The starting design is a 117-residue nanobody that sits across a helix, a strand and a loop of its target, a bacterial DUF2188 domain-containing protein. The structures and changes in binding described here are predictions, not measurements.

Target sequence: MSGKNQWVVRNGDKWGVRGEGNDRLTSVHDTQQEAFERARDIARNQGSEVLIQGEDGKIRERNSYGKDPFPPPG

Starting nanobody: QLQLVESGGGLVQAGGSMRLSCAASGSYFYGTSGWHRQAPGKQRELVAAIDAFSPEYDDSVKGRFTISRDNTKNTVYLQMNSLKVEDTAVYYCARRAWFDDVGKTYWGQGTQVTVSS

Structure prediction before any mutation:
Amino acid sequence: MSGKNQWVVRNGDKWGVRGEGNDRLTSVHDTQQEAFERARDIARNQGSEVLIQGEDGKIRERNSYGKDPFPPPG
Amino acid sequence: QLQLVESGGGLVQAGGSMRLSCAASGSYFYGTSGWHRQAPGKQRELVAAIDAFSPEYDDSVKGRFTISRDNTKNTVYLQMNSLKVEDTAVYYCARRAWFDDVGKTYWGQGTQVTVSS
């Protein structure tokens, strides 16, 4: 069973990482990139995906690290 | 439906530079993008890939090629410098696109890059 997808979300002037369905942030980071890198580490370890809010609060990116890995097979 | 259109290929002398572009049409969430190439008689191989922030490269092109993306133009680029005859191939872009929870990988039609000595 794959682990929970990871969400990169705005948290005030900072960025948070949260597992899908969790009430609390796993971590808080100064930049979107830092939060993404943490979320990606988690997703890689458990074979799940990262969903990323853009600056406007909408989901703008989704990267897979499990069954549909990066990069895609040829 | 997503369509990927490669452009920028052609003939170039060894040591030269060339930039490939991969423009996507349609609405979707962004996903991982990459460039692959296939030389005559060989298997298609990964050249470079980029997720939300981080590029990765095949060892054979590190330091010479740069992948980048411009989300406002829905376009991914491959800057190729210090080209070698061995870089001659058809170059294909690929992109993961998301429609709700459904992710699919799309491929372009390919663009020929020929490096002459």

Residues are numbered sequentially along each chain, not by an antibody scheme. In CDR1, Y30 forms backbone hydrogen bonds with target strand residues R60 and R62, while F29 rests on target I59. CDR2 covers the helix: D51, A52 and F53 gather around target F36, and D51 and E56 form salt bridges with target R40 and R44, respectively. In CDR3, W98 and D101 meet target R62, and R96 pairs with target D68. This design is the first baseline.

Round 1 combines F29T, W98Q and D101Y, and predicted binding is essentially unchanged. T29 keeps the contact with target I59, hydrogen-bonds to its backbone and touches target E61, which Y30 no longer does. Q98 still engages target R62 but loses target E49, while Y101 gives up the salt bridge to target R62. Gains and losses may cancel, and the baseline stands.

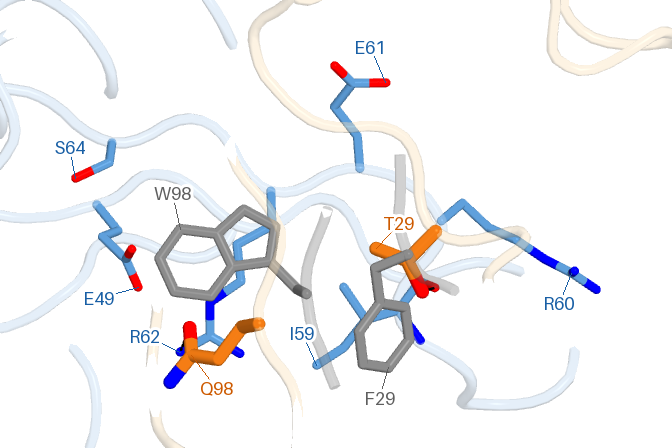
F29T and W98Q near target E49, I59, E61 and R62, with old side chains in gray, new ones in orange and target residues in blue. Only one of the repeated predictions is pictured each time, with dashes for its possible hydrogen bonds; only those that persist from model to model count as bonds in the text.

In round 2, Y30G with A52P is predicted to diminish binding sharply. The variant cannot be placed reliably, so any explanation rests on the old contacts. The backbone of A52 hydrogen-bonds to target N63, and proline, which lacks an amide hydrogen, may disrupt that bond. Glycine could also loosen the segment paired with the target strand.

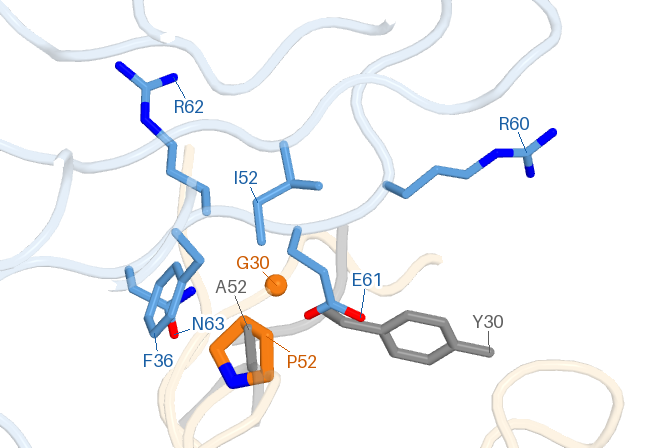
A52P and Y30G beside target F36 and R60 to N63.

Round 3 introduces G31Y, F53H and A94F, which are predicted to diminish binding greatly. No dependable pose emerges. G31 only grazes target E61 to N63, but there may be little room for a tyrosine, and histidine is a more polar partner for target F36 than phenylalanine. A94 has no stable target contact in the baseline.

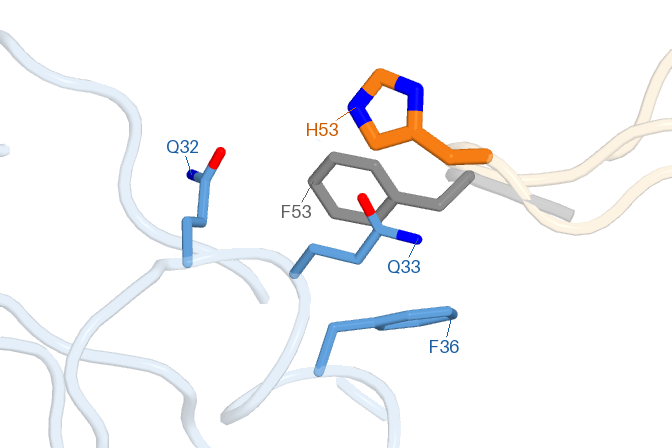
F53H, overlaid on the baseline pose, with target Q32, Q33 and F36.

F29I, Y30P and A52L, in round 4, are predicted to diminish binding severely, leaving the pose uncertain. Proline cannot donate a backbone hydrogen bond, which probably spoils the pairing with target R60 and R62. Leucine may also be too large for the place A52 occupies against target F36 and E61.

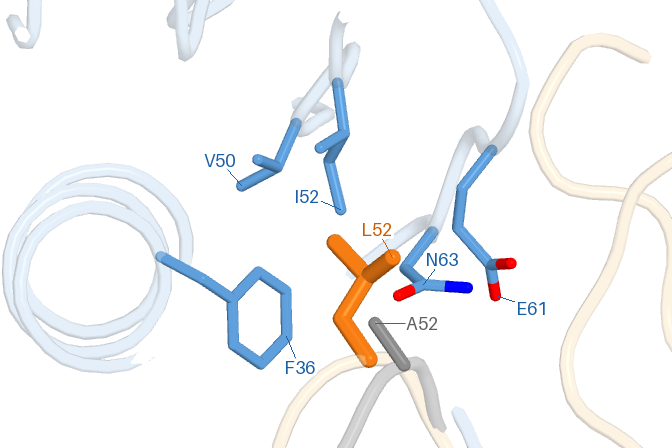
A52L, overlaid on the baseline pose, among target F36, I52, E61 and N63.

Round 5 pairs D51Q with F53T and is predicted to diminish binding markedly. Without a reliable model, the likely causes lie in what is removed. Glutamine lacks the charge that D51 offers target R40, and threonine is probably too small to replace the ring lying against target Q32, Q33 and F36.

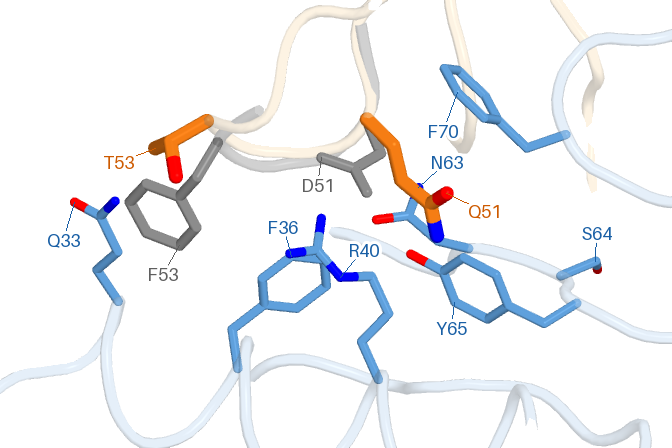
D51Q and F53T, overlaid on the baseline pose, near target Q33, F36, R40 and Y65.

In round 6, F29I and S54I together are predicted to diminish binding strongly, and no convincing pose is found. Isoleucine cannot make the side-chain hydrogen bond that S54 can offer target R40, and the mutation at 29 reshapes the contact with target I59. These modest differences do not readily explain so large a loss.

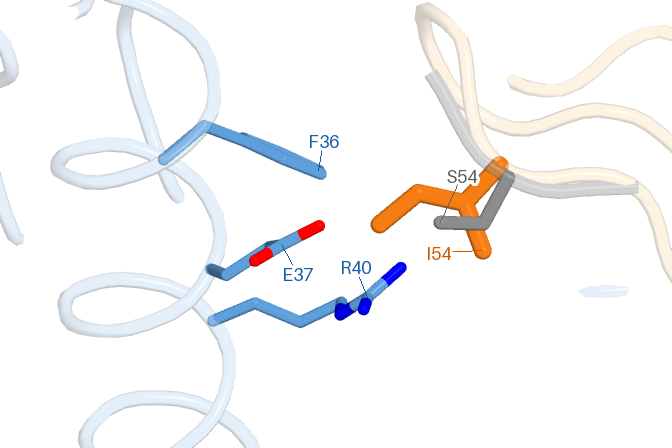
S54I, overlaid on the baseline pose, facing target F36, E37 and R40.

The mutations of round 7, F53Q and W98N, are predicted to diminish binding steeply. Each exchanges an aromatic ring for a smaller amide, one against target F36 and the other against target E49 and R62. Lost packing is a plausible cause, although the new contacts cannot be established.

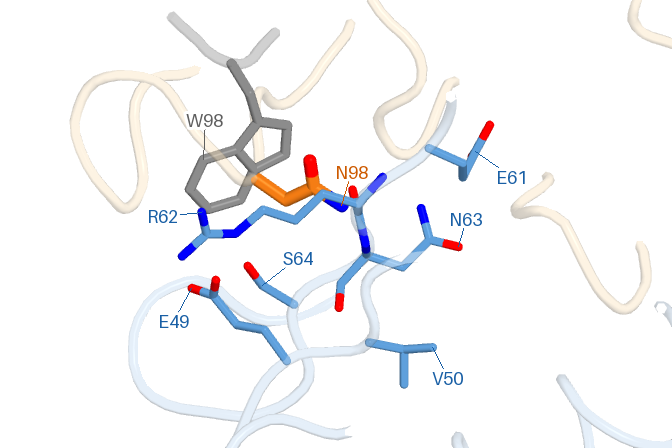
W98N, overlaid on the baseline pose, near target E49 and R62.

Round 8 brings Y30K and D51S, a pair predicted to diminish binding greatly. The pose is unresolved. Lysine could in principle keep the backbone bonds of Y30, so suspicion falls more on serine, which cannot preserve the salt bridge to target R40 and may not reach target Y65.

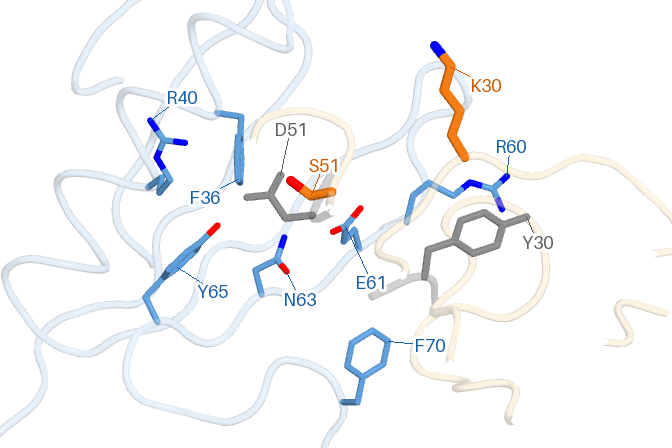
D51S and Y30K with target R40, R60, E61 and Y65.

In round 9, D51E, W98S and D101Q are predicted to diminish binding heavily, with no trustworthy pose. Glutamate keeps the charge of D51, but its extra length may fit poorly among target F36, R40 and Y65. The other mutations strip both a ring and a negative charge from beside target R62.

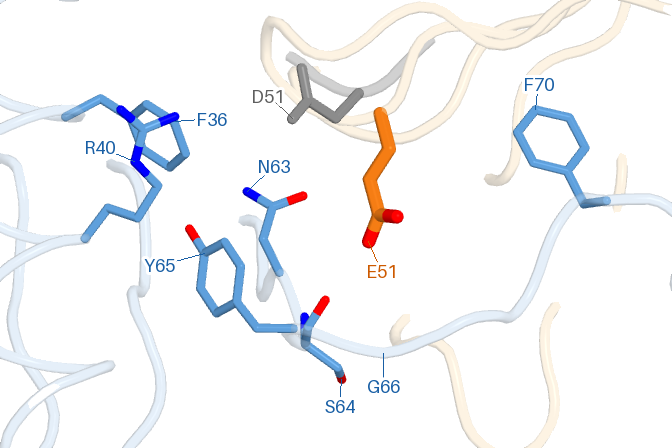
D51E among target F36, R40, N63, Y65 and F70.

G31Y, D101P and T105R make up round 10 and are predicted to diminish binding sharply. The binder again has no settled position. Tyrosine may crowd the target strand, and proline removes the charge that pairs with target R62. T105 has no persistent contact in the baseline, so the part played by arginine is unclear.

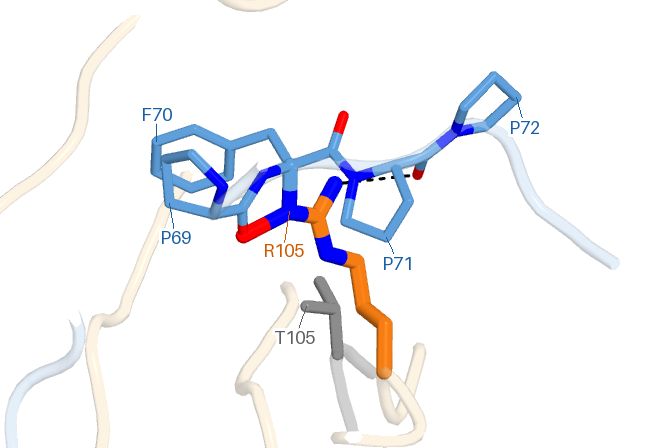
T105R beside target P69, F70, P71 and P72.

Round 11 combines F53Y with S54I and is predicted to boost binding greatly. Y53 retains the packing on target Q32, Q33 and F36 and adds a hydrogen bond to Q32. I54 trades a hydrogen bond with target R40 for packing against target E37 and R40, whose side chains have nonpolar stems. Elsewhere, E56 gains a salt bridge to target R40, and Y30 loses its contact with target E61. Fuller coverage of the helix probably underlies the gain, though neither mutation is tested alone. Both pass into the new baseline.

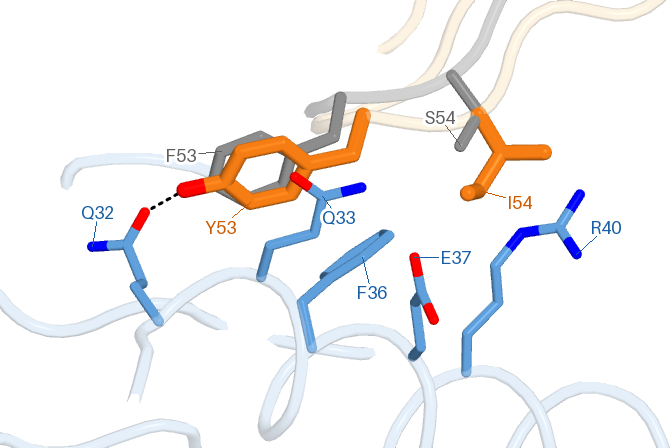
F53Y and S54I against target Q32, Q33, F36, E37 and R40.

In round 12, T32V, G34A and E56D are predicted to diminish binding severely, and the pose becomes unreliable. Valine lacks the hydroxyl with which T32 can hydrogen-bond to target N63, and aspartate may be too short to bridge target R40 and R44 as E56 does. Alanine adds bulk where G34 just brushes target F70.

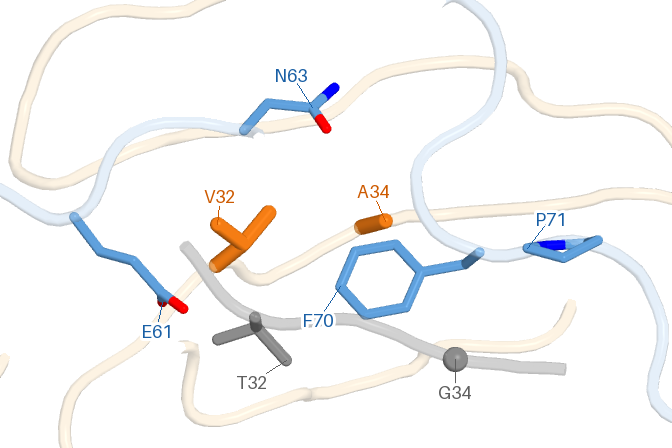
T32V and G34A near target N63, F70 and P71.

Round 13 introduces A52K, Y53R and I54L, together predicted to diminish binding markedly. No credible pose is available to inspect. Two long, positive side chains replace residues packed on target F36, and they may be both crowded there and repelled by target R40. Leucine alters the shape presented to target E37 and R40, with unknown effect.

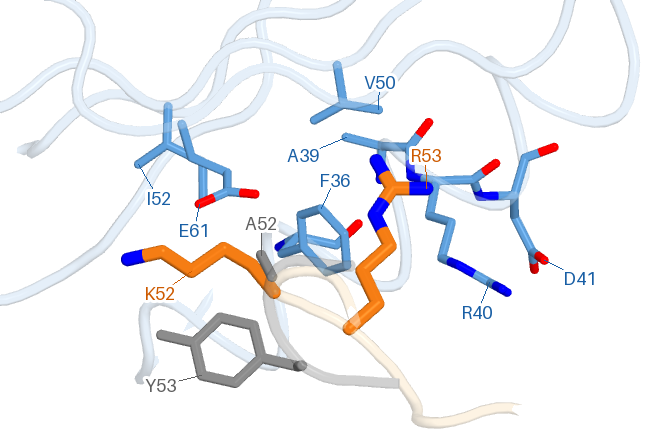
A52K and Y53R, overlaid on the baseline pose, near target F36, R40 and E61.

F29I with Y30R, in round 14, is predicted to diminish binding strongly, with no well-defined pose. In the baseline, F29 touches target I59 and Y30 bonds to target R62 through its backbone. The replacements could in principle do the same, so the contacts do not explain this result.

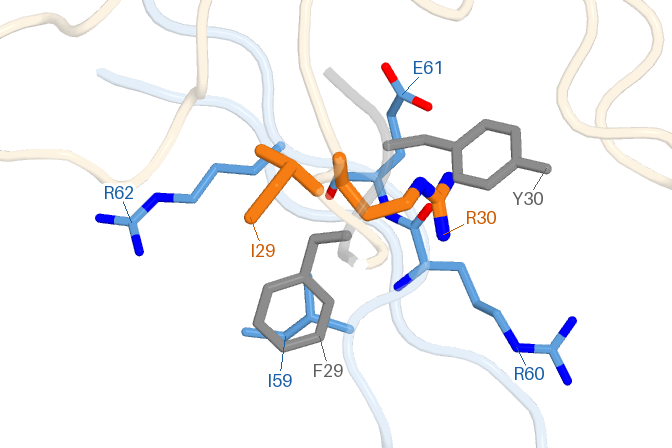
Y30R and F29I, overlaid on the baseline pose, along target I59 to R62.

Round 15 pairs F29I with K104Q and leaves predicted binding about level. I29 keeps the contact with target I59 and also reaches target E61, while neither residue at binder position 104 engages the target steadily. Isoleucine thus appears tolerated in this setting, but neither mutation is carried forward.

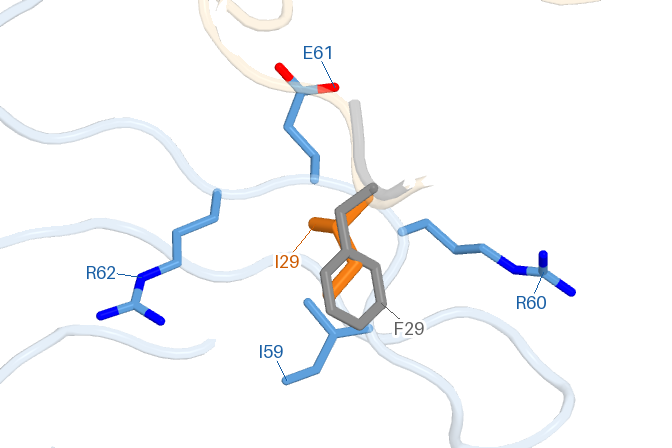
F29I beside target I59, R60, E61 and R62.

In round 16, F29I, Y30R and Y53F are predicted to boost binding, and the variant becomes the baseline. I29 extends its packing from target I59 to E61 and R62. R30 makes backbone bonds to both target R60 and R62 and adds a salt bridge to target E61. F53 loses the hydrogen bond to target Q32 but keeps its packing on the helix.

The salt bridge is an attractive explanation, since only Y30R separates this variant from that of round 6. Yet only Y53F separates it from that of round 14, which also carries R30. The effects at positions 30 and 53 therefore seem to depend on each other, for reasons the contacts do not reveal.

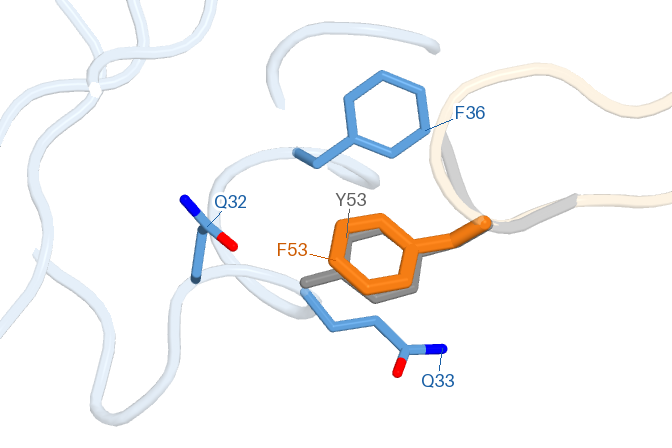
Y53F against target Q32, Q33 and F36.

Round 17 adds A52L and V102T, which are predicted to diminish binding greatly and yield no reliable pose. V102 has no lasting target contact, so the likelier cause is leucine crowding the site where A52 meets target F36, E61 and N63. The baseline is retained.

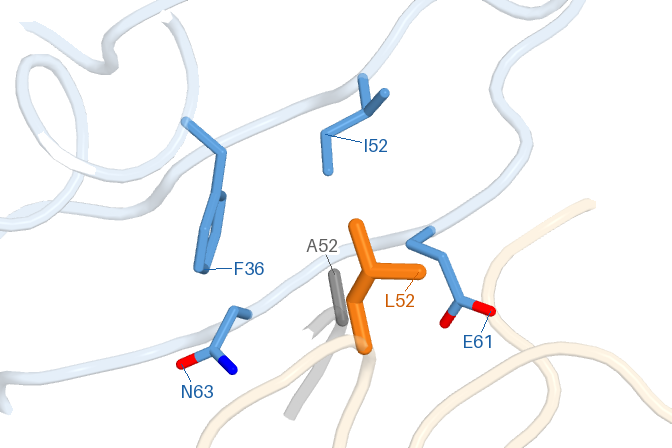
A52L among target F36, I52, E61 and N63.

The best design overall is that of round 16. It differs from the start by F29I, Y30R and S54I, a combination predicted to boost binding greatly, and its interface is modelled with confidence.

Final nanobody: QLQLVESGGGLVQAGGSMRLSCAASGSYIRGTSGWHRQAPGKQRELVAAIDAFIPEYDDSVKGRFTISRDNTKNTVYLQMNSLKVEDTAVYYCARRAWFDDVGKTYWGQGTQVTVSS

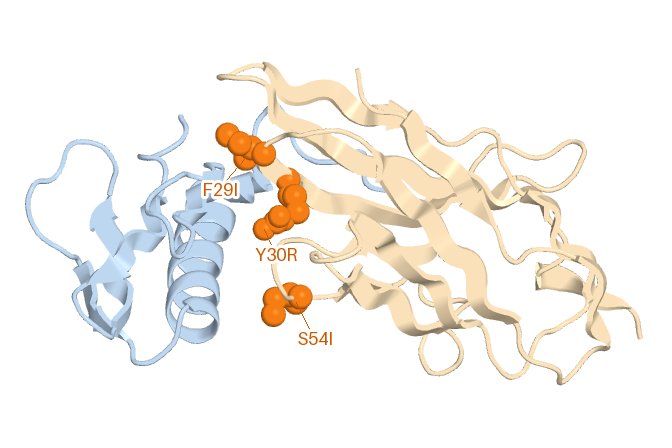
The whole final complex, with the target in pale blue, the binder in pale orange and the side chains that differ from the start as orange spheres.

Along the target helix, the predictions favor a small alanine at binder position 52, an aromatic ring at 53 against target F36, and isoleucine at 54, flanked by acidic D51 and E56 facing target R40 and R44. Along the strand, they favor backbone pairing at position 30, with arginine there complementing target E61, and a side chain at 29 that packs on target I59, where several types can serve. The best design also keeps T32 bonded to target N63, R96 paired with target D68, and W98 and D101 at target R62, although the last two can be replaced alongside F29T at little predicted cost.

The predictions disfavor variants with proline or glycine at 30, bulk at 31, proline or a large side chain at 52, any tested replacement of D51, or a tested residue other than phenylalanine or tyrosine at 53. These preferences are inferred from mutations made in groups, and positions 29, 30, 53 and 54 in particular are best chosen together.